Interviewer: The target is a GST-like protein from an unclassified Rhizobium: MTIDLHGYRTGNCLRVSVALEEAGLPYTVRQVNLTLGEHHSAAHLALNPSGKVPVIVDHADDPPFVLSQSNAIMMYIDQKRPGVLFPENTMMRAIALERFFYFVTDVIGPGMAAFRVRGSDEARNSLLESSLSAWADAHRFVENSKYMGGDEFSAAEIAAAVYIQAYHRHIDWAAAPRLEQWLQLVMSRPSFERGMKAFGK

The starting design is a 77-residue minibinder: MTNLEKLAQLLEKGATADEVSQFLKEHEDSSESELERKKMALAAEVLDEMMANSKTDEEKKKQLKKFSLFIDIMKWL

Predicted complex (target, then binder):
């Protein structure tokens, strides 16, 4: 049984494809071409009435299990392969979750919200500055740990690293050498590379 | 490359606000998809707002750095 991943090459969809590859779960990409408006098609709206991507369909169940929300999908993937995306130890899992949600809420959230601001460059810049500062401050997480989420690879690395291409040239890497080492460690993983290429390119 | 990707490269190479403004004007009626045209239109609107609120060359440089981050994130939408 395989998982269908409905999506397009966006940060939210790439977090899911990387998570599937890291968990070793078989999946088939179903392109939902946002440039052609396919996320508004009757077929896609039947899977997700909000018209957003990603959506997974897990055929291990009858009827198949349908799930949207990229971060909920990552939690679902963790349950199918325990210990891969989040440690099983209670306290270590809590720290990995803390760092995962740090990147989701303090980095990605404000960065994405900036596109909804109209008529106030001050408000937009505040959101962008908050996002970049939170990402840059994450160097603290790898000062005494191999990974953002602790001593083992976790979903926190996925949340942090998928958006790094947007932030990379805006970070003072000379001031954060451990952060640069962390990035090389994460991006060199073959499963990470495969997940980043799941929708082409 | 999309025009948004070309814009991001122009910004990476250190283009001035005038060069960025000219690029956006030259591509406002491109034959790209509706989604890409909406992104470029938003980029042009945001640049105009930032430049209208910038009084010095130093303020324009500062705003252009933030605009660059805005564009780099937009590529992932």
């Amino acid at each position: 049984m395989t998982i269908d991943l409905h999506g397009y090459r966006t940060g939210n969809c790439l977090r899911v494809s990387v998570a599937l590859e890291e968990a070793g779960l078989p999946y088939t990409v179903r392109q939902v071409n946002l440039t052609l408006g396919e996320h508004h098609s009757a077929a896609h709206l039947a899977l997700n009435p909000s018209g957003k991507v990603p959506v997974i369909v897990d055929h291990a169940d009858d009827p198949p299990f349908v799930l949207s929300q990229s971060n909920a999908i990552m939690m679902y993937i963790d349950q199918k392969r325990p210990g891969v995306l989040f440690p099983e130890n209670t306290m270590m899992r809590a720290i990995a979750l803390e760092r995962f949600f740090y990147f989701v809420t303090d980095v990605i959230g404000p960065g994405m919200a900036a596109f909804r601001v109209r008529g106030s460059d001050e408000a937009r810049n505040s959101l962008l500055e908050s996002s970049l500062s939170a990402w840059a401050d994450a160097h603290r997480f790898v000062e005494n740990s191999k990974y953002m989420g602790g001593d083992e690879f976790s979903a926190a690395e996925i949340a942090a690293a998928v958006y790094i291409q947007a932030y990379h040239r805006h970070i003072d890497w000379a001031a954060a050498p451990r952060l640069e080492q962390w990035l090389q460690l994460v991006m060199s993983r073959p499963s990470f590379e495969r997940g980043m290429k799941a929708f082409g390119k | 490359m999309t025009n948004l990707e070309k814009l991001a490269q122009l910004l990476e190479k250190g283009a001035t606000a005038d060069e960025v403004s000219q690029f956006l004007k030259e591509h406002e009626d491109s034959s790209e998809s509706e989604l890409e045209r909406k992104k470029m239109a938003l980029a042009a609107e945001v640049l105009d707002e930032m430049m209208a609120n910038s009084k010095t060359d130093e303020e324009k440089k500062k705003q252009l750095k933030k605009f660059s981050l805005f564009i780099d994130i937009m590529k992932w939408l």

Where do they meet?

Designer: Mainly along the binder's third and fourth helices. They cover a hydrophobic patch of the target, including Phe115, Leu128 and Tyr167, bordered by charged residues such as Arg124, Glu129 and Arg169. All structures and outcomes here are computed, and none is measured.

Interviewer: Each mutant is compared with the template, the best design so far. What does changing the binder's valine 46 to glutamate do?

Designer: Val46, in the third helix, rests against the target's Arg124. The replacement is expected to reduce affinity sharply. No reliable binding mode emerges, so any reason is a guess, but this spot may need nonpolar packing more than an opposite charge.

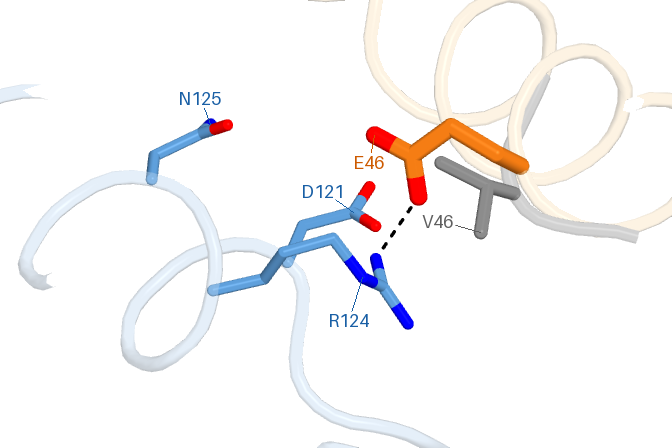
Valine 46 to glutamate near the target's Asp121, Arg124 and Asn125, with the old side chain gray, the new one orange and target residues blue. Here and below, any dashes link polar atoms that lie close in one sampled model; the discussion ignores those that don't recur across predictions.

Interviewer: What about lysine 65 to threonine with methionine 74 to phenylalanine?

Designer: Both are in the fourth helix, where Lys65 grazes the target's His170 and Met74 lies against its Phe115. This mutant is expected to reduce affinity. Both positions keep their partners and a few contacts appear elsewhere, so the contacts don't explain the loss.

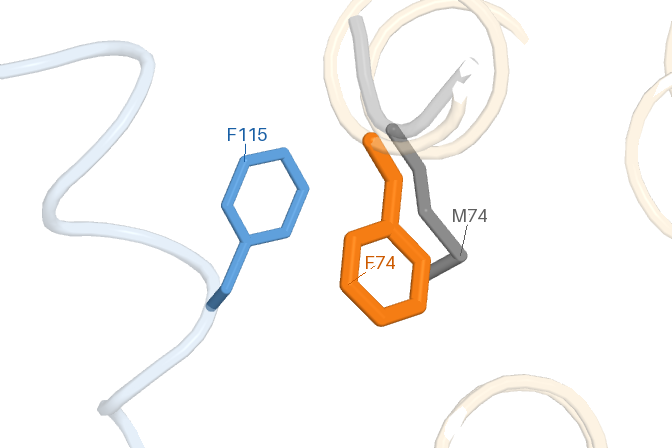
Methionine 74 to phenylalanine beside the target's Phe115.

Interviewer: And leucine 11 to asparagine with lysine 65 to serine?

Designer: Leu11, in the first helix, only brushes the target's Arg169, as Lys65 does His170. Predicted affinity stays about level, and the template stands. The new residues are equally peripheral, which probably explains the tolerance.

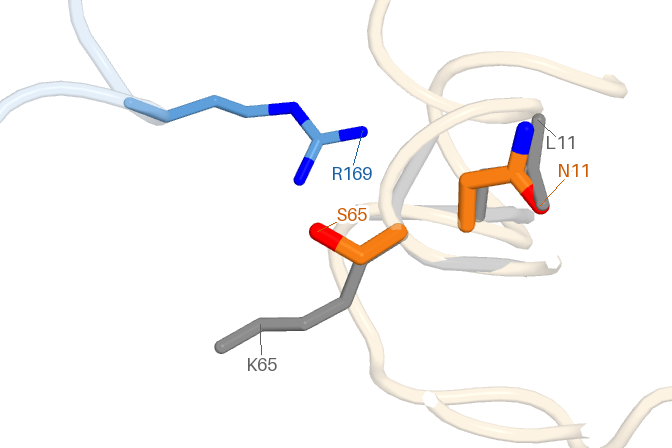
Leucine 11 to asparagine and lysine 65 to serine, with the target's Arg169.

Interviewer: What happens with lysine 66 to tyrosine?

Designer: Lys66, in the fourth helix, leans on the target's Asn125 and forms a salt bridge with Glu129. The replacement is expected to enhance affinity greatly, and this mutant becomes the template. Tyr66 lies across Asn125, Leu128 and Glu129, hydrogen bonding to the glutamate. Its ring likely extends the hydrophobic interface while its hydroxyl preserves a polar link. The binder's Glu45 also gains a salt bridge with the target's Arg118.

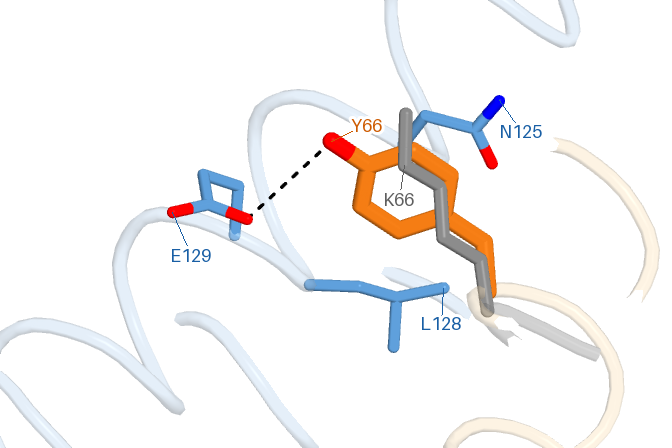
Lysine 66 to tyrosine with the target's Asn125, Leu128 and Glu129.

Interviewer: How about glutamate 45 to valine with leucine 69 to phenylalanine?

Designer: Glu45 makes that bridge from the third helix, and Leu69, in the fourth, nestles against the target's Leu128, Leu132 and His170. Together they are expected to reduce affinity. Val45 has no lasting partner, while Phe69 reaches the target's Tyr167, which the binder's Ile73 stops touching. The ring may crowd its neighbor, but either replacement could be responsible.

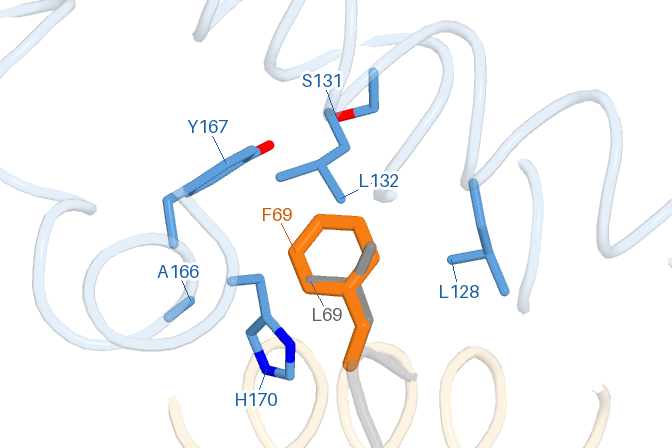
Leucine 69 to phenylalanine among target residues including Leu128, Leu132, Tyr167 and His170.

Interviewer: Leucine 42 to phenylalanine with isoleucine 73 to valine?

Designer: Leu42, from the third helix, and Ile73, from the fourth, both contact the target's Phe115, and Ile73 also meets Tyr167. The pair is expected to reduce affinity substantially. Those contacts survive and Phe42 adds Arg118, but the binder's Tyr66 loses the target's Leu128, and its Trp76 loses Tyr163. Enlarging one side chain while shrinking another may shift how the helices sit.

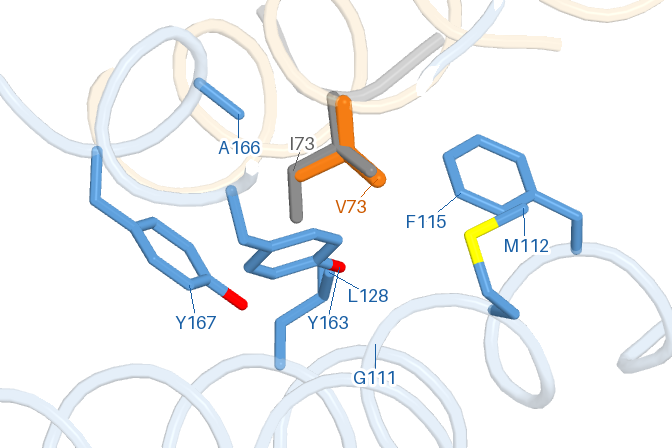
Isoleucine 73 to valine among target residues including Phe115, Tyr163 and Tyr167.

Interviewer: What of leucine 35 to phenylalanine with aspartate 72 to serine?

Designer: The binder's Leu35 touches the target's Leu34 and Thr35. Asp72, in the fourth helix, sits against the target's Ala166, with a salt bridge to Arg169 and a hydrogen bond to His170. These replacements are expected to reduce affinity. Phe35 keeps its partners, but Ser72 retains only Ala166, making the lost polar links the likelier cause.

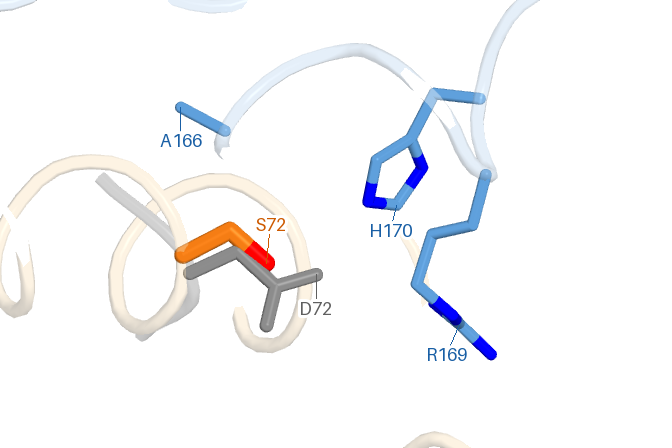
Aspartate 72 to serine with the target's Ala166, Arg169 and His170.

Interviewer: And glutamate 45 to histidine with isoleucine 73 to arginine?

Designer: Glu45 pairs with the target's Arg118, and Ile73 sits between its Phe115 and Tyr167. This combination is expected to reduce affinity severely. His45 finds no stable partner. Arg73 hydrogen bonds to Tyr167 and the backbone of Tyr163, but the binder's Tyr66 and Leu69 both lose the target's Leu128. A long, charged side chain plausibly disrupts this hydrophobic region, though it isn't tested alone.

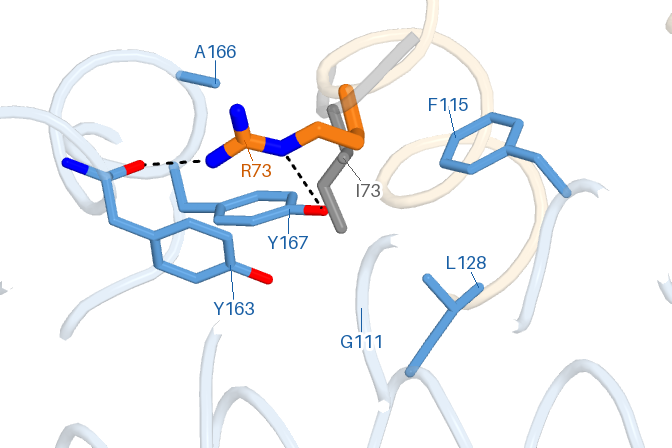
Isoleucine 73 to arginine among target residues including Phe115, Tyr163 and Tyr167.

Interviewer: What does aspartate 72 to alanine do by itself?

Designer: Asp72 engages the target's Ala166, Arg169 and His170. Alanine there is expected to reduce affinity. It keeps only Ala166, which the binder's Trp76 no longer touches. As with serine, the salt bridge and hydrogen bond vanish, suggesting that the carboxylate matters.

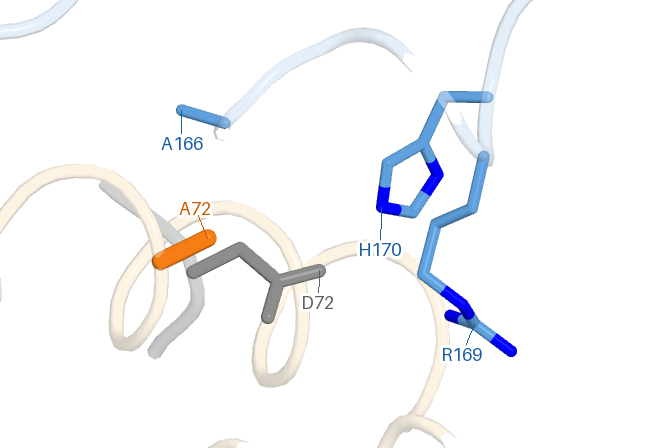
Aspartate 72 to alanine with the target's Ala166, Arg169 and His170.

Interviewer: And methionine 74 to leucine?

Designer: Met74 rests on the target's Phe115. Even this conservative replacement is expected to reduce affinity. Leu74 still touches the ring, as phenylalanine does, so the contacts offer no explanation. Perhaps methionine's flexible, unbranched chain fits better than either.

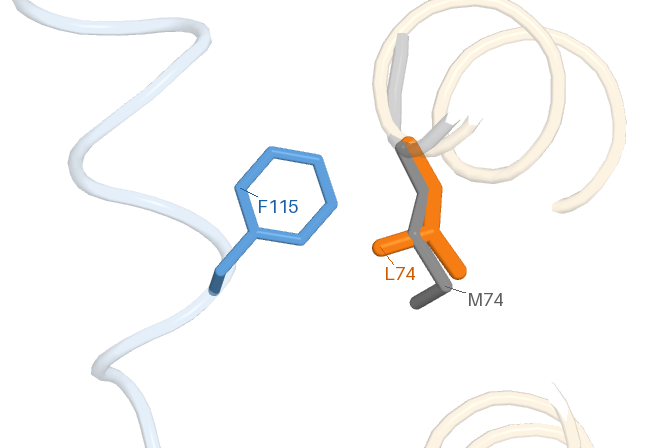
Methionine 74 to leucine beside the target's Phe115.

Interviewer: How does leucine 35 to phenylalanine fare with glutamate 49 to glycine?

Designer: Leu35 meets the target's Leu34 and Thr35. Glu49, in the third helix, bridges to the target's Arg124 and hydrogen bonds to its Gly119 backbone. Affinity is expected to stay much the same, so the template remains. Phe35 keeps its contacts, while Gly49 merely skims Asp121. Those exposed polar links may contribute little, unless Phe35 offsets their loss.

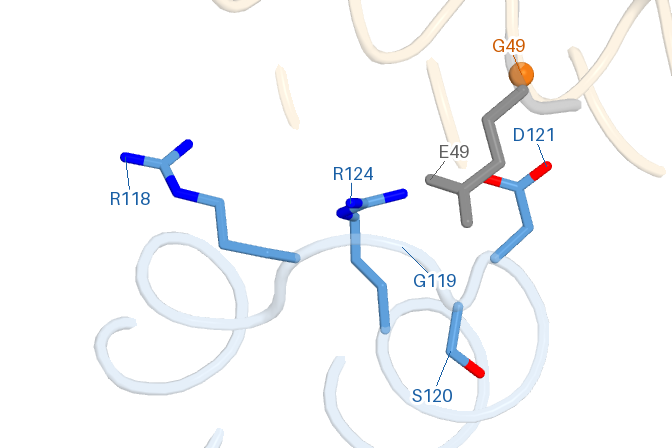
Glutamate 49 to glycine near target residues including Gly119, Asp121 and Arg124.

Interviewer: Leucine 69 to asparagine with phenylalanine 70 to glutamine?

Designer: Leu69 covers the target's Leu128, Leu132 and His170, and neighboring Phe70 covers Phe115, Arg124 and Leu128. The mutant is expected to reduce affinity drastically. The prediction settles on no dependable arrangement, probably because polar amides are poor substitutes in the hydrophobic center of the interface.

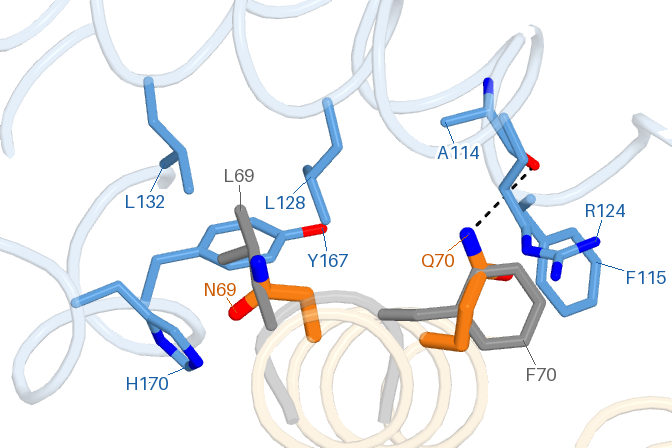
Leucine 69 to asparagine and phenylalanine 70 to glutamine, with target residues including Phe115, Leu128 and Leu132.

Interviewer: What about glutamate 34 to leucine with tryptophan 76 to methionine?

Designer: The binder's Glu34 has no persistent target contact. Trp76, ending the fourth helix, spreads over the target's Arg9, Leu14, Tyr163, Gln165 and Ala166, and its backbone hydrogen bonds to Gly11. The pair is expected to enhance affinity and becomes the template. Met76 keeps the backbone bond and settles against Val162 and Tyr163, while the binder's Ile73 gains the target's Gly111. A slimmer side chain may seat the helix better, although the new Leu34, still without a partner, could help indirectly.

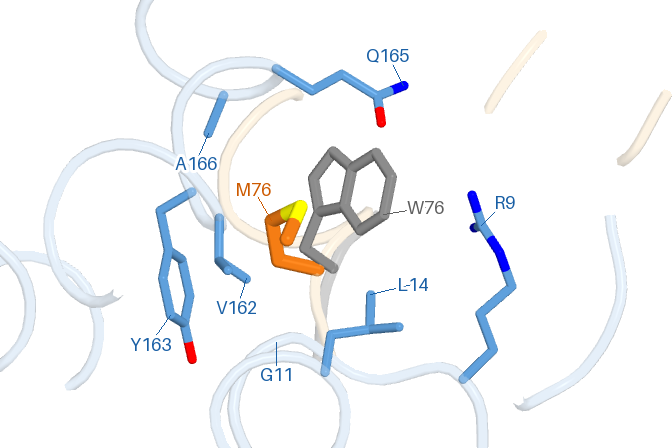
Tryptophan 76 to methionine among target residues including Gly11, Val162 and Tyr163.

Interviewer: And glutamate 45 to alanine with leucine 77 to methionine?

Designer: Glu45 bridges to the target's Arg118, and Leu77, the binder's terminal residue, contacts the target's Met112 and Phe115. This mutant is expected to enhance affinity, so both replacements enter the template. Met77 keeps the same partners. Ala45 hardly reaches Arg118, but the binder's Glu49 takes over the bridge, and its Met50 meets the target's Asp121. Credit can't be divided, though Glu45 appears dispensable.

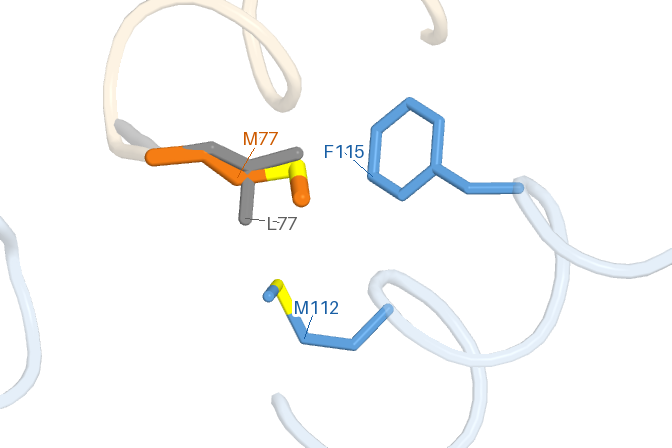
Leucine 77 to methionine with the target's Met112 and Phe115.

Interviewer: What comes of leucine 69 to isoleucine with phenylalanine 70 to tryptophan?

Designer: Leu69 now touches the target's Leu128, Leu132, Tyr167 and His170, while Phe70 lies on Phe115, Arg124 and Leu128. These replacements are expected to reduce affinity considerably. Trp70 keeps its partners, but Ile69 loses both leucines, and the binder's Gln63 loses a hydrogen bond to the target's Asp121. Shape seems to matter here as well as hydrophobicity.

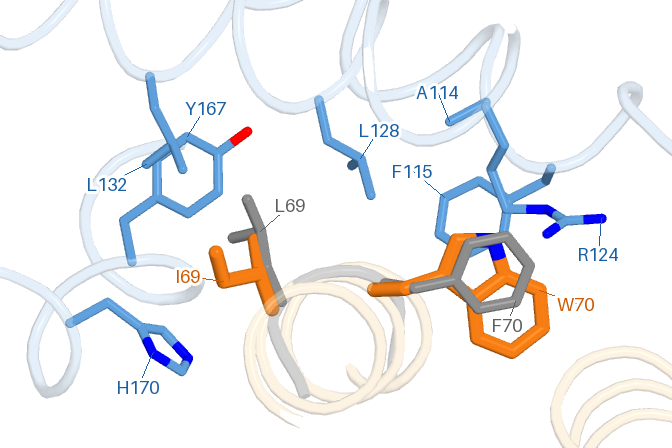
Leucine 69 to isoleucine and phenylalanine 70 to tryptophan, with target residues including Phe115, Leu128 and Leu132.

Interviewer: Which design is best overall?

Designer: The one carrying Leu34, Ala45, Tyr66, Met76 and Met77. Its interface is confidently modelled, and its predicted affinity is far above the starting design's: MTNLEKLAQLLEKGATADEVSQFLKEHEDSSESLLERKKMALAAAVLDEMMANSKTDEEKKKQLKYFSLFIDIMKMM

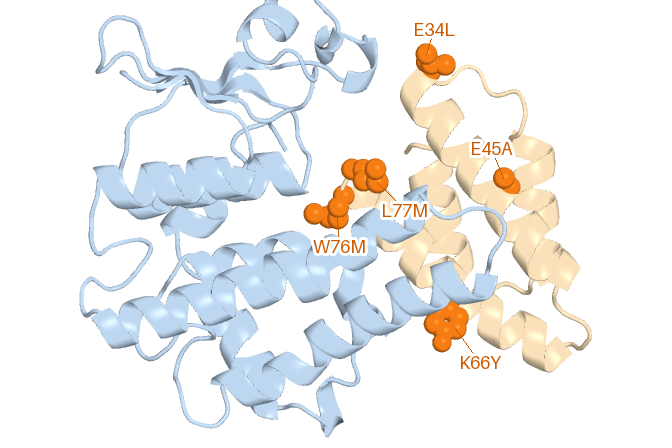
The final complex, with the target pale blue, the binder pale orange and side chains that differ from the start as orange spheres.

Interviewer: So what does this target want from a binder?

Designer: The predictions favor a closely fitted hydrophobic face on the fourth helix, with Leu69, Phe70, Ile73 and Met74 covering the target's patch around Phe115, Leu128 and Tyr167. At its edges they favor Tyr66 reaching Leu128 and Glu129, Asp72 pairing with Arg169 and His170, and nonpolar Val46 against Arg124. Methionines at binder positions 76 and 77 look suitable, though each arrives with another replacement, and positions 11 and 65 seem permissive. The predictions argue against a glutamate at 46, removing the carboxylate at 72, and making the central residues polar or altering their shape.